Editing a nanobody against an unannotated Blastococcus protein

The starting design is a nanobody of 113 residues, and the prediction finds no convincing way to seat it on its target, an unannotated protein from a Blastococcus species. Every structure and binding effect described here comes from computation rather than measurement.

The target sequence, which may be one domain of the protein: MTEAKEQTSVLLNEWSGKLPVFTPSAVDASIGIFGTGSSVIESLKEFISSIPEHGYIAIMAYLDRADDGAITELRKILAHKTKRPVTFGWGPRFLHSTGQFHKGGQRNGAFLQITGACTIDFEIPGKNFGFETLLMAQALGDGRALESRSYPLLRLHLNDREHGIGELLEAARQL

The starting nanobody: DVQLVESGGGLVQPGGSLRLSCAASESIAGIFNLAWYRQGPGEQRELVAVISRSGSTKYADSVKGRFTISRDNAKNMVYLLMSNLRPEDTAVYYCNRQQLGPWGQGTQVTVSS

Predicted complex (target, then binder):
Amino acid sequence: MTEAKEQTSVLLNEWSGKLPVFTPSAVDASIGIFGTGSSVIESLKEFISSIPEHGYIAIMAYLDRADDGAITELRKILAHKTKRPVTFGWGPRFLHSTGQFHKGGQRNGAFLQITGACTIDFEIPGKNFGFETLLMAQALGDGRALESRSYPLLRLHLNDREHGIGELLEAARQL
Amino acid sequence: DVQLVESGGGLVQPGGSLRLSCAASESIAGIFNLAWYRQGPGEQRELVAVISRSGSTKYADSVKGRFTISRDNAKNMVYLLMSNLRPEDTAVYYCNRQQLGPWGQGTQVTVSS
């Protein structure tokens, strides 16, 4: 996906290789909310109400496949609670492969981005930014691309990935 | 990409009011969340208010009851009505798609006797 890749590069340049501090609109336990809800449950309810008629949910997890695998449970929980099709993908490159479908298909997707803090921002040889900074630039670049097409978008940021995944799953079960 | 341009800032006495405007270069009807932020000297940018496409709102505790965010999708405008202004409200105010960027130049609000 050219647009999301371009936005990633723009963000990295704007940041001069240093991840900015992002201010969530609310914090629920260890989860930062980028929306209008005051809790994860409220935010998920508002997000679900934004799903287009005959629409689906796409979960975009900008997390560690090896360490954060429990987050994949979210797909099943949301599918059960909403009775909607729910897809799940690991970032980065979510919009590169499946994003061609989302961009070129029916405009009926609603997108849930899950980002998370890293304990260590490991350096990338030959670059002035680390892996955490790159992953966040990709998440926000994807967000810019989705919003430019008027897709509903909610971002939840796990300030503590281990506890935040559990908190998010529990909130989803209470829907 | 959507460009957002802030205006309406100025010098005002404590207790006064201002209405900030945010003009969008493209339709905002499809933009899910729009927000006002502010940044005081030497401080980090902080959220002031957010409004969803459906009209749901959330305010920082420090401005709750004094500030009102609104959006006019037909005019591609976002507004921040600020009343009962205090010296601590002095900052550059920015409009943004909930930190998705890009950031505009902002509009300076100075509350001084």

Residues are numbered sequentially along each chain, not by an antibody scheme. The starting design serves as the current lead until a variant improves on it.

Q: What happens with F32M, which replaces an aromatic ring in CDR1 with a flexible methionine?

A: The edit is predicted to be very helpful, and the variant becomes the current lead. The nanobody now has a defined place on the target. Its M32 rests against target P152 and L153 and hydrogen-bonds through its backbone to target E147. Phenylalanine has the same backbone, so the likely difference is fit: methionine may bend into a space that a rigid ring cannot enter. With no reliable starting pose to compare, that remains an inference.

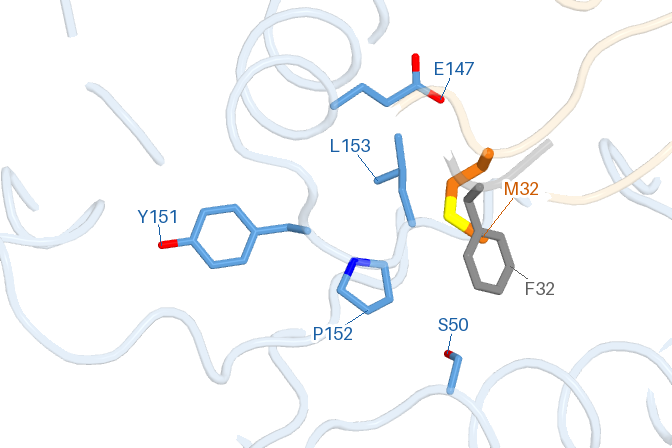
F32M near target E147, P152 and L153, with the old side chain in gray, the new one in orange and the target's residues in blue. Each close-up shows one of several predicted models, with close polar atoms joined by dashes; the discussion ignores those that don't recur across predictions.

Q: How does S52G fare, removing a small side chain from CDR2?

A: It is predicted to be helpful, and it joins F32M in the current lead. Serine and glycine alike only graze target T36, but nearby binder S56 gains a hydrogen bond to that threonine. The extra room or backbone freedom of glycine probably lets the loop settle where S56 can reach its partner.

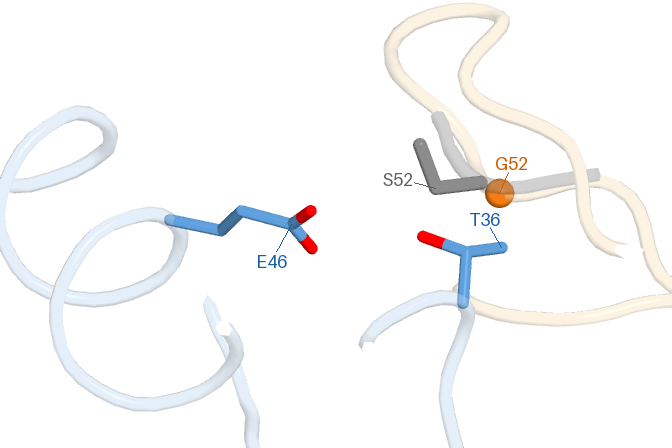
S52G with target T36 and E46.

Q: Q99D puts a negative charge into CDR3. What follows?

A: A helpful effect is predicted, so the current lead becomes F32M/S52G/Q99D. The old glutamine lies against target F22 and T23 and hydrogen-bonds to the T23 backbone. The aspartate instead sits by target L140 and forms a salt bridge with target R144, though it also comes near the like charge of target E147.

The neighbours rearrange too. Binder Q98 takes over the bond to the T23 backbone, binder L47 meets T23, and binder R97 leans on R144, while binder L100 leaves L140. The salt bridge and this new arrangement together seem to outweigh any repulsion.

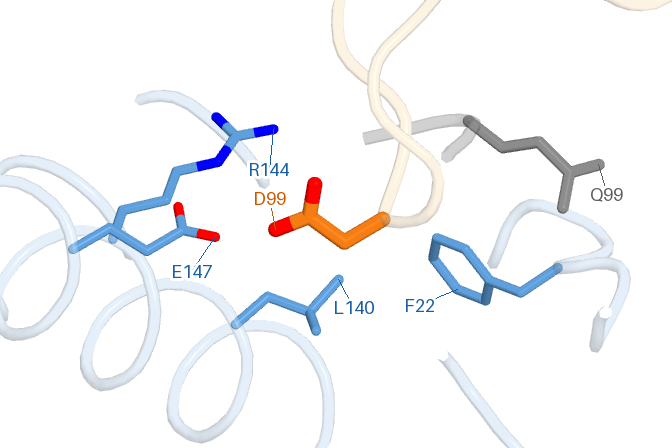
Q99D with target F22, L140, R144 and E147, the old binder overlaid on the new pose.

Q: And a negative charge in CDR2, through T57D?

A: This edit is predicted to be harmless, with essentially no change, and it is not kept. Either side chain just brushes target T36, which suggests that the position contributes little to the interface.

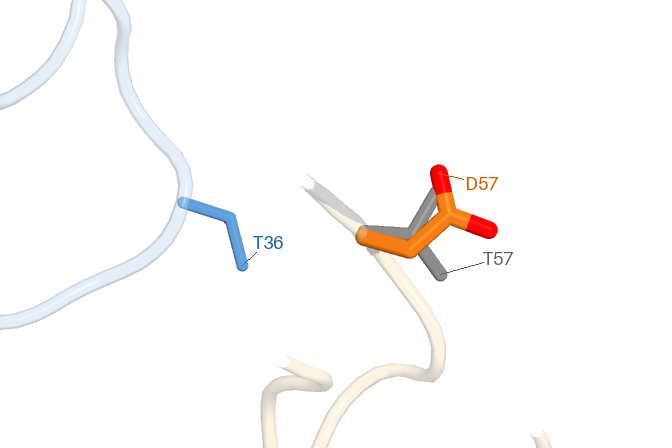
T57D beside target T36.

Q: Q98N keeps an amide in CDR3 but shortens it by one carbon. What does that do?

A: It is predicted to be very harmful, and the current lead stands. Binder Q98 hydrogen-bonds to the target backbone at both T23 and G35 and lies against target F34, tying two stretches of chain together. Asparagine makes only glancing contact with these residues and target S25. Binder L47 also loses target T23, and binder S56 loses its bond to target T36. Backbone groups have little freedom to move toward a shorter partner, so the reach of glutamine appears to matter.

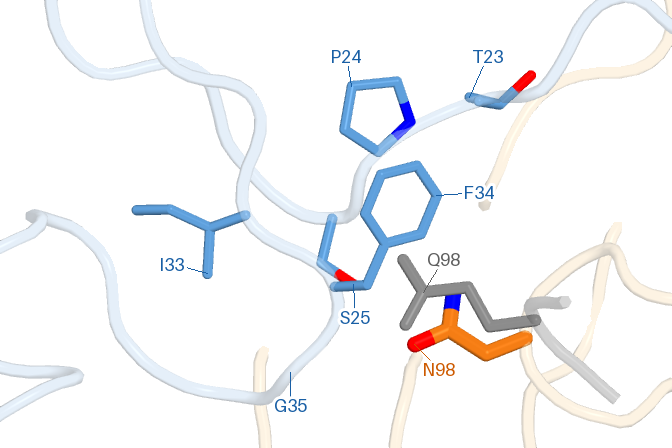
Q98N among target T23, S25, F34 and G35.

Q: What comes of K58Y, trading a CDR2 lysine for tyrosine?

A: The prediction is a strongly harmful effect, so lysine stays. In the current lead, K58 lies along target S25, A26 and T36. With tyrosine, the nanobody can no longer be placed reliably, and there are no new contacts to inspect. A long, slender, flexible side chain may suit this surface better than a broad ring.

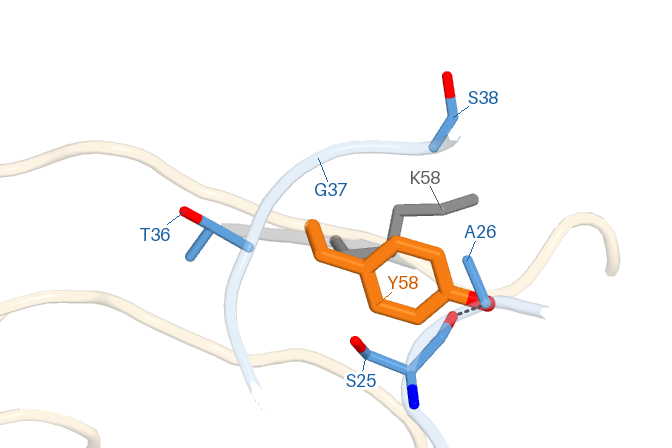
K58Y with target S25, A26 and T36 to S38.

Q: Suppose tyrosine goes into CDR3 instead, as R97Y?

A: That too is predicted to be very harmful, and the variant is dropped. Binder R97 lies against target R144, despite their shared positive charge, and forms a salt bridge with target E147. Tyrosine keeps the R144 contact and removes the like charge, but gives up the bridge. Binder R53 and Q98 also lose their bonds to the target backbone at Y151 and T23, respectively. Gains elsewhere, including a hydrogen bond from binder K58 to target S38, do not compensate. The salt bridge seems to be worth more than the nearby repulsion costs.

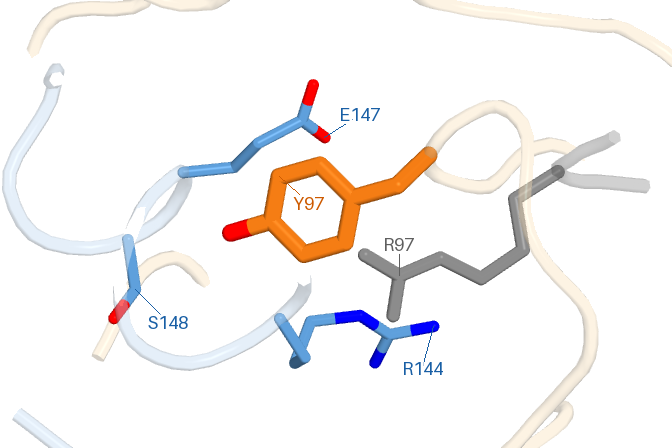
R97Y near target R144, E147 and S148.

Q: What is the effect of G52V, which adds a branched hydrophobic side chain to CDR2?

A: Valine here is predicted to be severely harmful, and glycine is retained. Where glycine hardly reaches target T36, valine presses on both G35 and T36, and binder Q98 gains a bond to target S25. Yet the bond from binder S56 to T36 disappears, as do the packing of binder M32 against target E147 and the backbone bond from binder L100 to target R144. The added bulk plausibly acts as a wedge, making contact locally while displacing other parts of the interface.

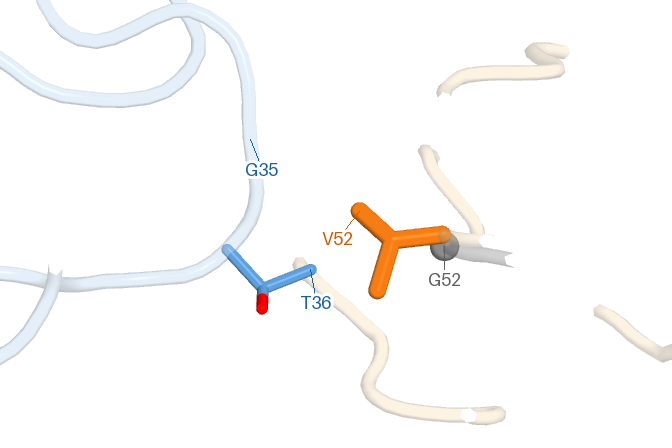
G52V beside target G35 and T36.

Q: How does the design respond to L100F, a larger hydrophobic residue in CDR3?

A: The edit is predicted to be harmful, plainly though not drastically, and it is left out. Leucine contacts target F22 and bonds through its backbone to target R144. Phenylalanine keeps both interactions and also reaches target W15 and P20, while binder L47 loses its contact with target T23. That loss may reflect a small shift of the nanobody, but the contacts do not clearly explain the result.

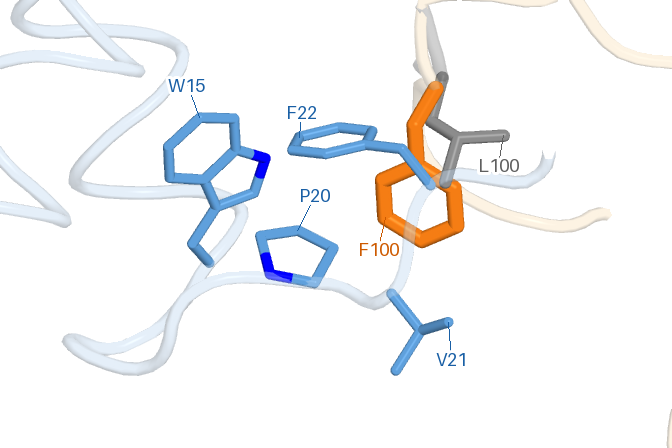
L100F with target W15, P20, V21 and F22.

Q: R53S exchanges a long, charged CDR2 residue for a short polar one. How does it turn out?

A: Substantially harmful, by the prediction, so arginine remains. Binder R53 lies against target S150 and hydrogen-bonds to the target backbone at S150 and Y151, a natural job for a guanidinium group with several donors. Serine holds no consistent contact with the target. Binder M32 also loses its backbone bond to target E147 and its packing against E147 and L153. Binder Q98 and D99 find new contacts around target F22, T23 and S25, but apparently these cannot replace an anchor that also steadies CDR1.

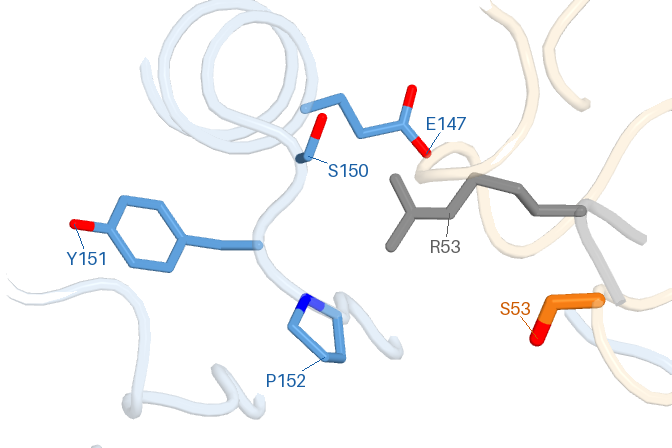
R53S near target E147, S150, Y151 and P152.

Q: What about Q98T, which offers a hydroxyl on a short, branched side chain in CDR3?

A: It is predicted to be very harmful and is not carried forward. Threonine only skims target F34 and makes neither of the glutamine's bonds to the target backbone at T23 and G35. CDR1 changes its contacts, with binder M32 packing against target S50 and P152 in place of E147 and binder N33 meeting target G35. Binder L47 and R53 lose packing against target T23 and S150, respectively. As with asparagine, a polar group seems of little use if it cannot span the gap.

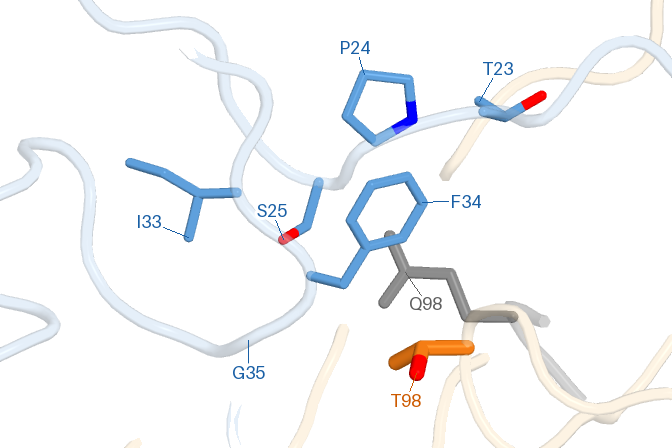
Q98T among target T23, S25, F34 and G35.

Q: T57H brings an imidazole ring into CDR2. What is the result?

A: The variant is about level with the current lead, so the edit is predicted to be harmless, and threonine stays. Histidine has the same faint contact with target T36. With aspartate also tolerated, this position appears fairly indifferent to shape and charge.

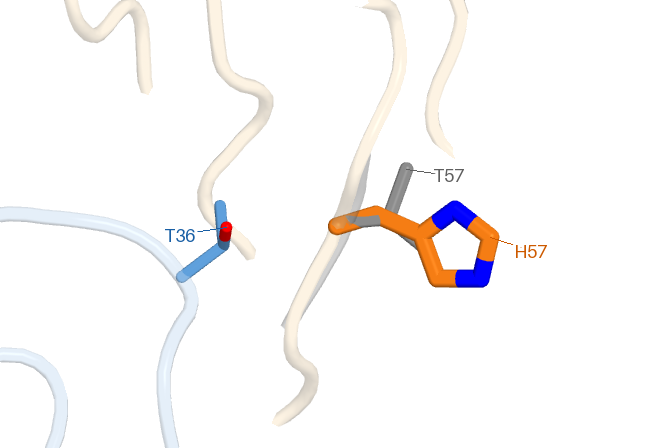
T57H beside target T36.

Q: Where does K58N lead, with a short neutral amide replacing the CDR2 lysine?

A: A large harmful effect is predicted, and the edit is set aside. Asparagine keeps target T36, gives up target S25 and A26, and instead contacts target G37 and bonds to its backbone. Binder S54 gains a bond to target E46, but CDR1 suffers: binder N33 loses its bond to the backbone of target F34, and binder M32 trades packing against target E147 and L153 for P152. Taken with the tyrosine result, this suggests that the long, flexible lysine helps set the position of the whole nanobody. Both replacements also remove a charge, so shape and charge are not separated.

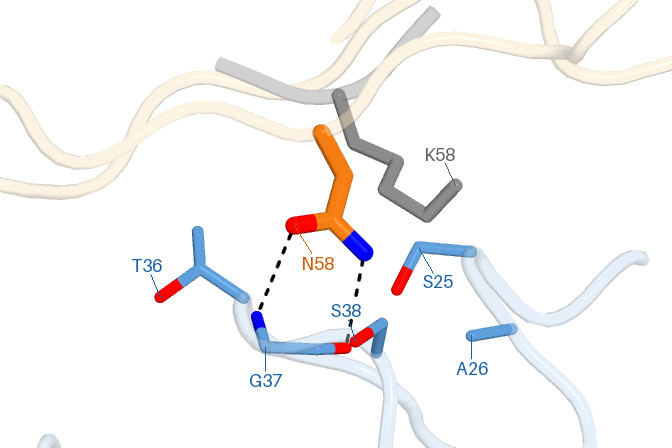
K58N with target S25, A26 and T36 to S38.

Q: How does Q98S compare, placing a small, unbranched polar residue in CDR3?

A: Serine is predicted to be highly harmful, and glutamine keeps its place. The current lead uses Q98 to bridge target T23 and G35 alongside F34, whereas this variant yields no trustworthy pose. Three shorter polar residues all fare badly here, which supports the inference that the site needs hydrogen-bonding groups at the end of a long enough side chain.

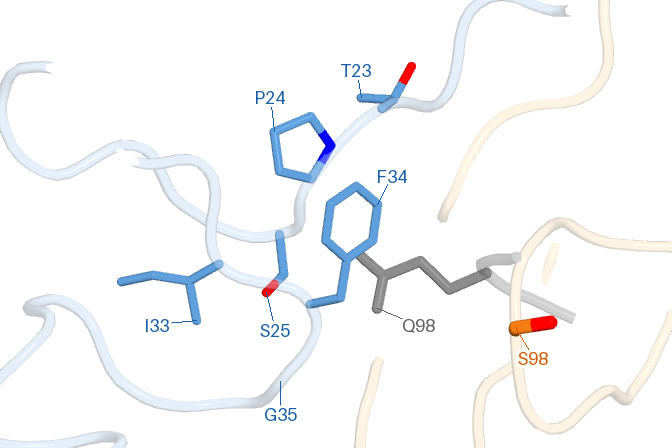
Q98S among target T23, S25, F34 and G35.

Q: What does G52L do, with leucine in place of the CDR2 glycine?

A: The edit is predicted to be very harmful, leaving the current lead unchanged. Leucine turns the glycine's slight touch on target T36 into firm contact with G35 and T36, and binder L100 gains contacts with target W15 and P20. However, binder M32 parts from target L153, binder L47 parts from target S25, and binder S56 again loses its bond to T36. That bond is absent with serine, valine and leucine at binder position 52, so it probably depends on the room or flexibility that glycine provides.

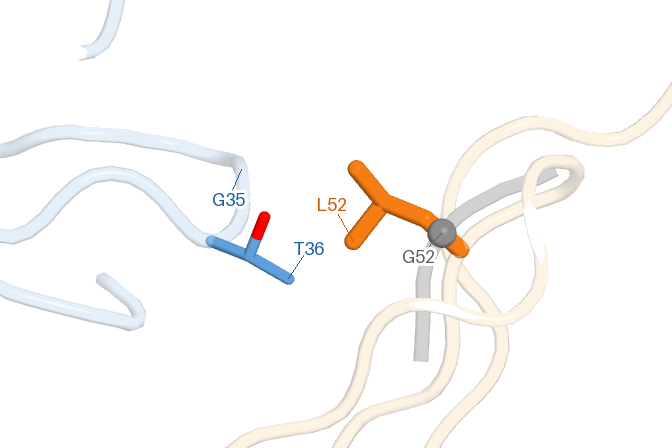
G52L beside target G35 and T36.

The best design overall is F32M/S52G/Q99D. It is predicted to be far better than the starting nanobody, and its interface is modelled with confidence.

Its sequence: DVQLVESGGGLVQPGGSLRLSCAASESIAGIMNLAWYRQGPGEQRELVAVIGRSGSTKYADSVKGRFTISRDNAKNMVYLLMSNLRPEDTAVYYCNRQDLGPWGQGTQVTVSS

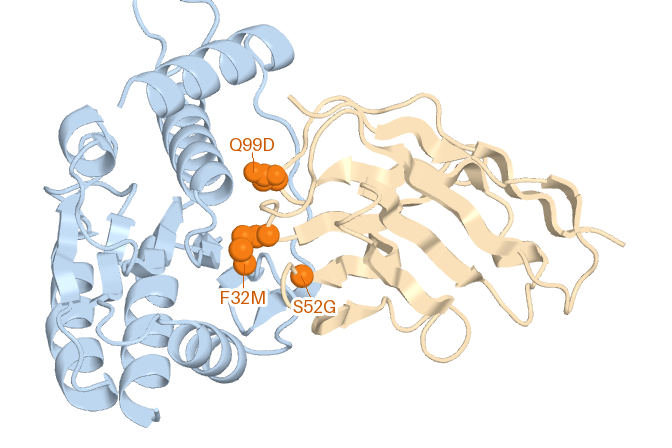
The whole final complex, with the target in pale blue, the binder in pale orange and the side chains that differ from the start as orange spheres.

What, then, does this target want from a binder? The predictions favor long polar side chains that reach its loop backbone: binder Q98 for target T23 and G35, and binder R53 for target S150 and Y151. At the target's helix they favor complementary charges, with binder D99 facing target R144 and binder R97 facing target E147. For packing they prefer methionine at binder position 32, lysine at 58 and leucine at 100 over the aromatic residues tried there. They also favor glycine at binder position 52, which goes with the bond from binder S56 to target T36, while binder position 57 tolerates both replacements tried.

The predictions argue against shortening binder residues 53, 58 or 98, adding bulk at 52, and putting the tested rings at 32, 58, 97 or 100. They favor keeping the existing hydrogen bonds and salt bridges aligned across all three CDRs over adding contact at any one spot.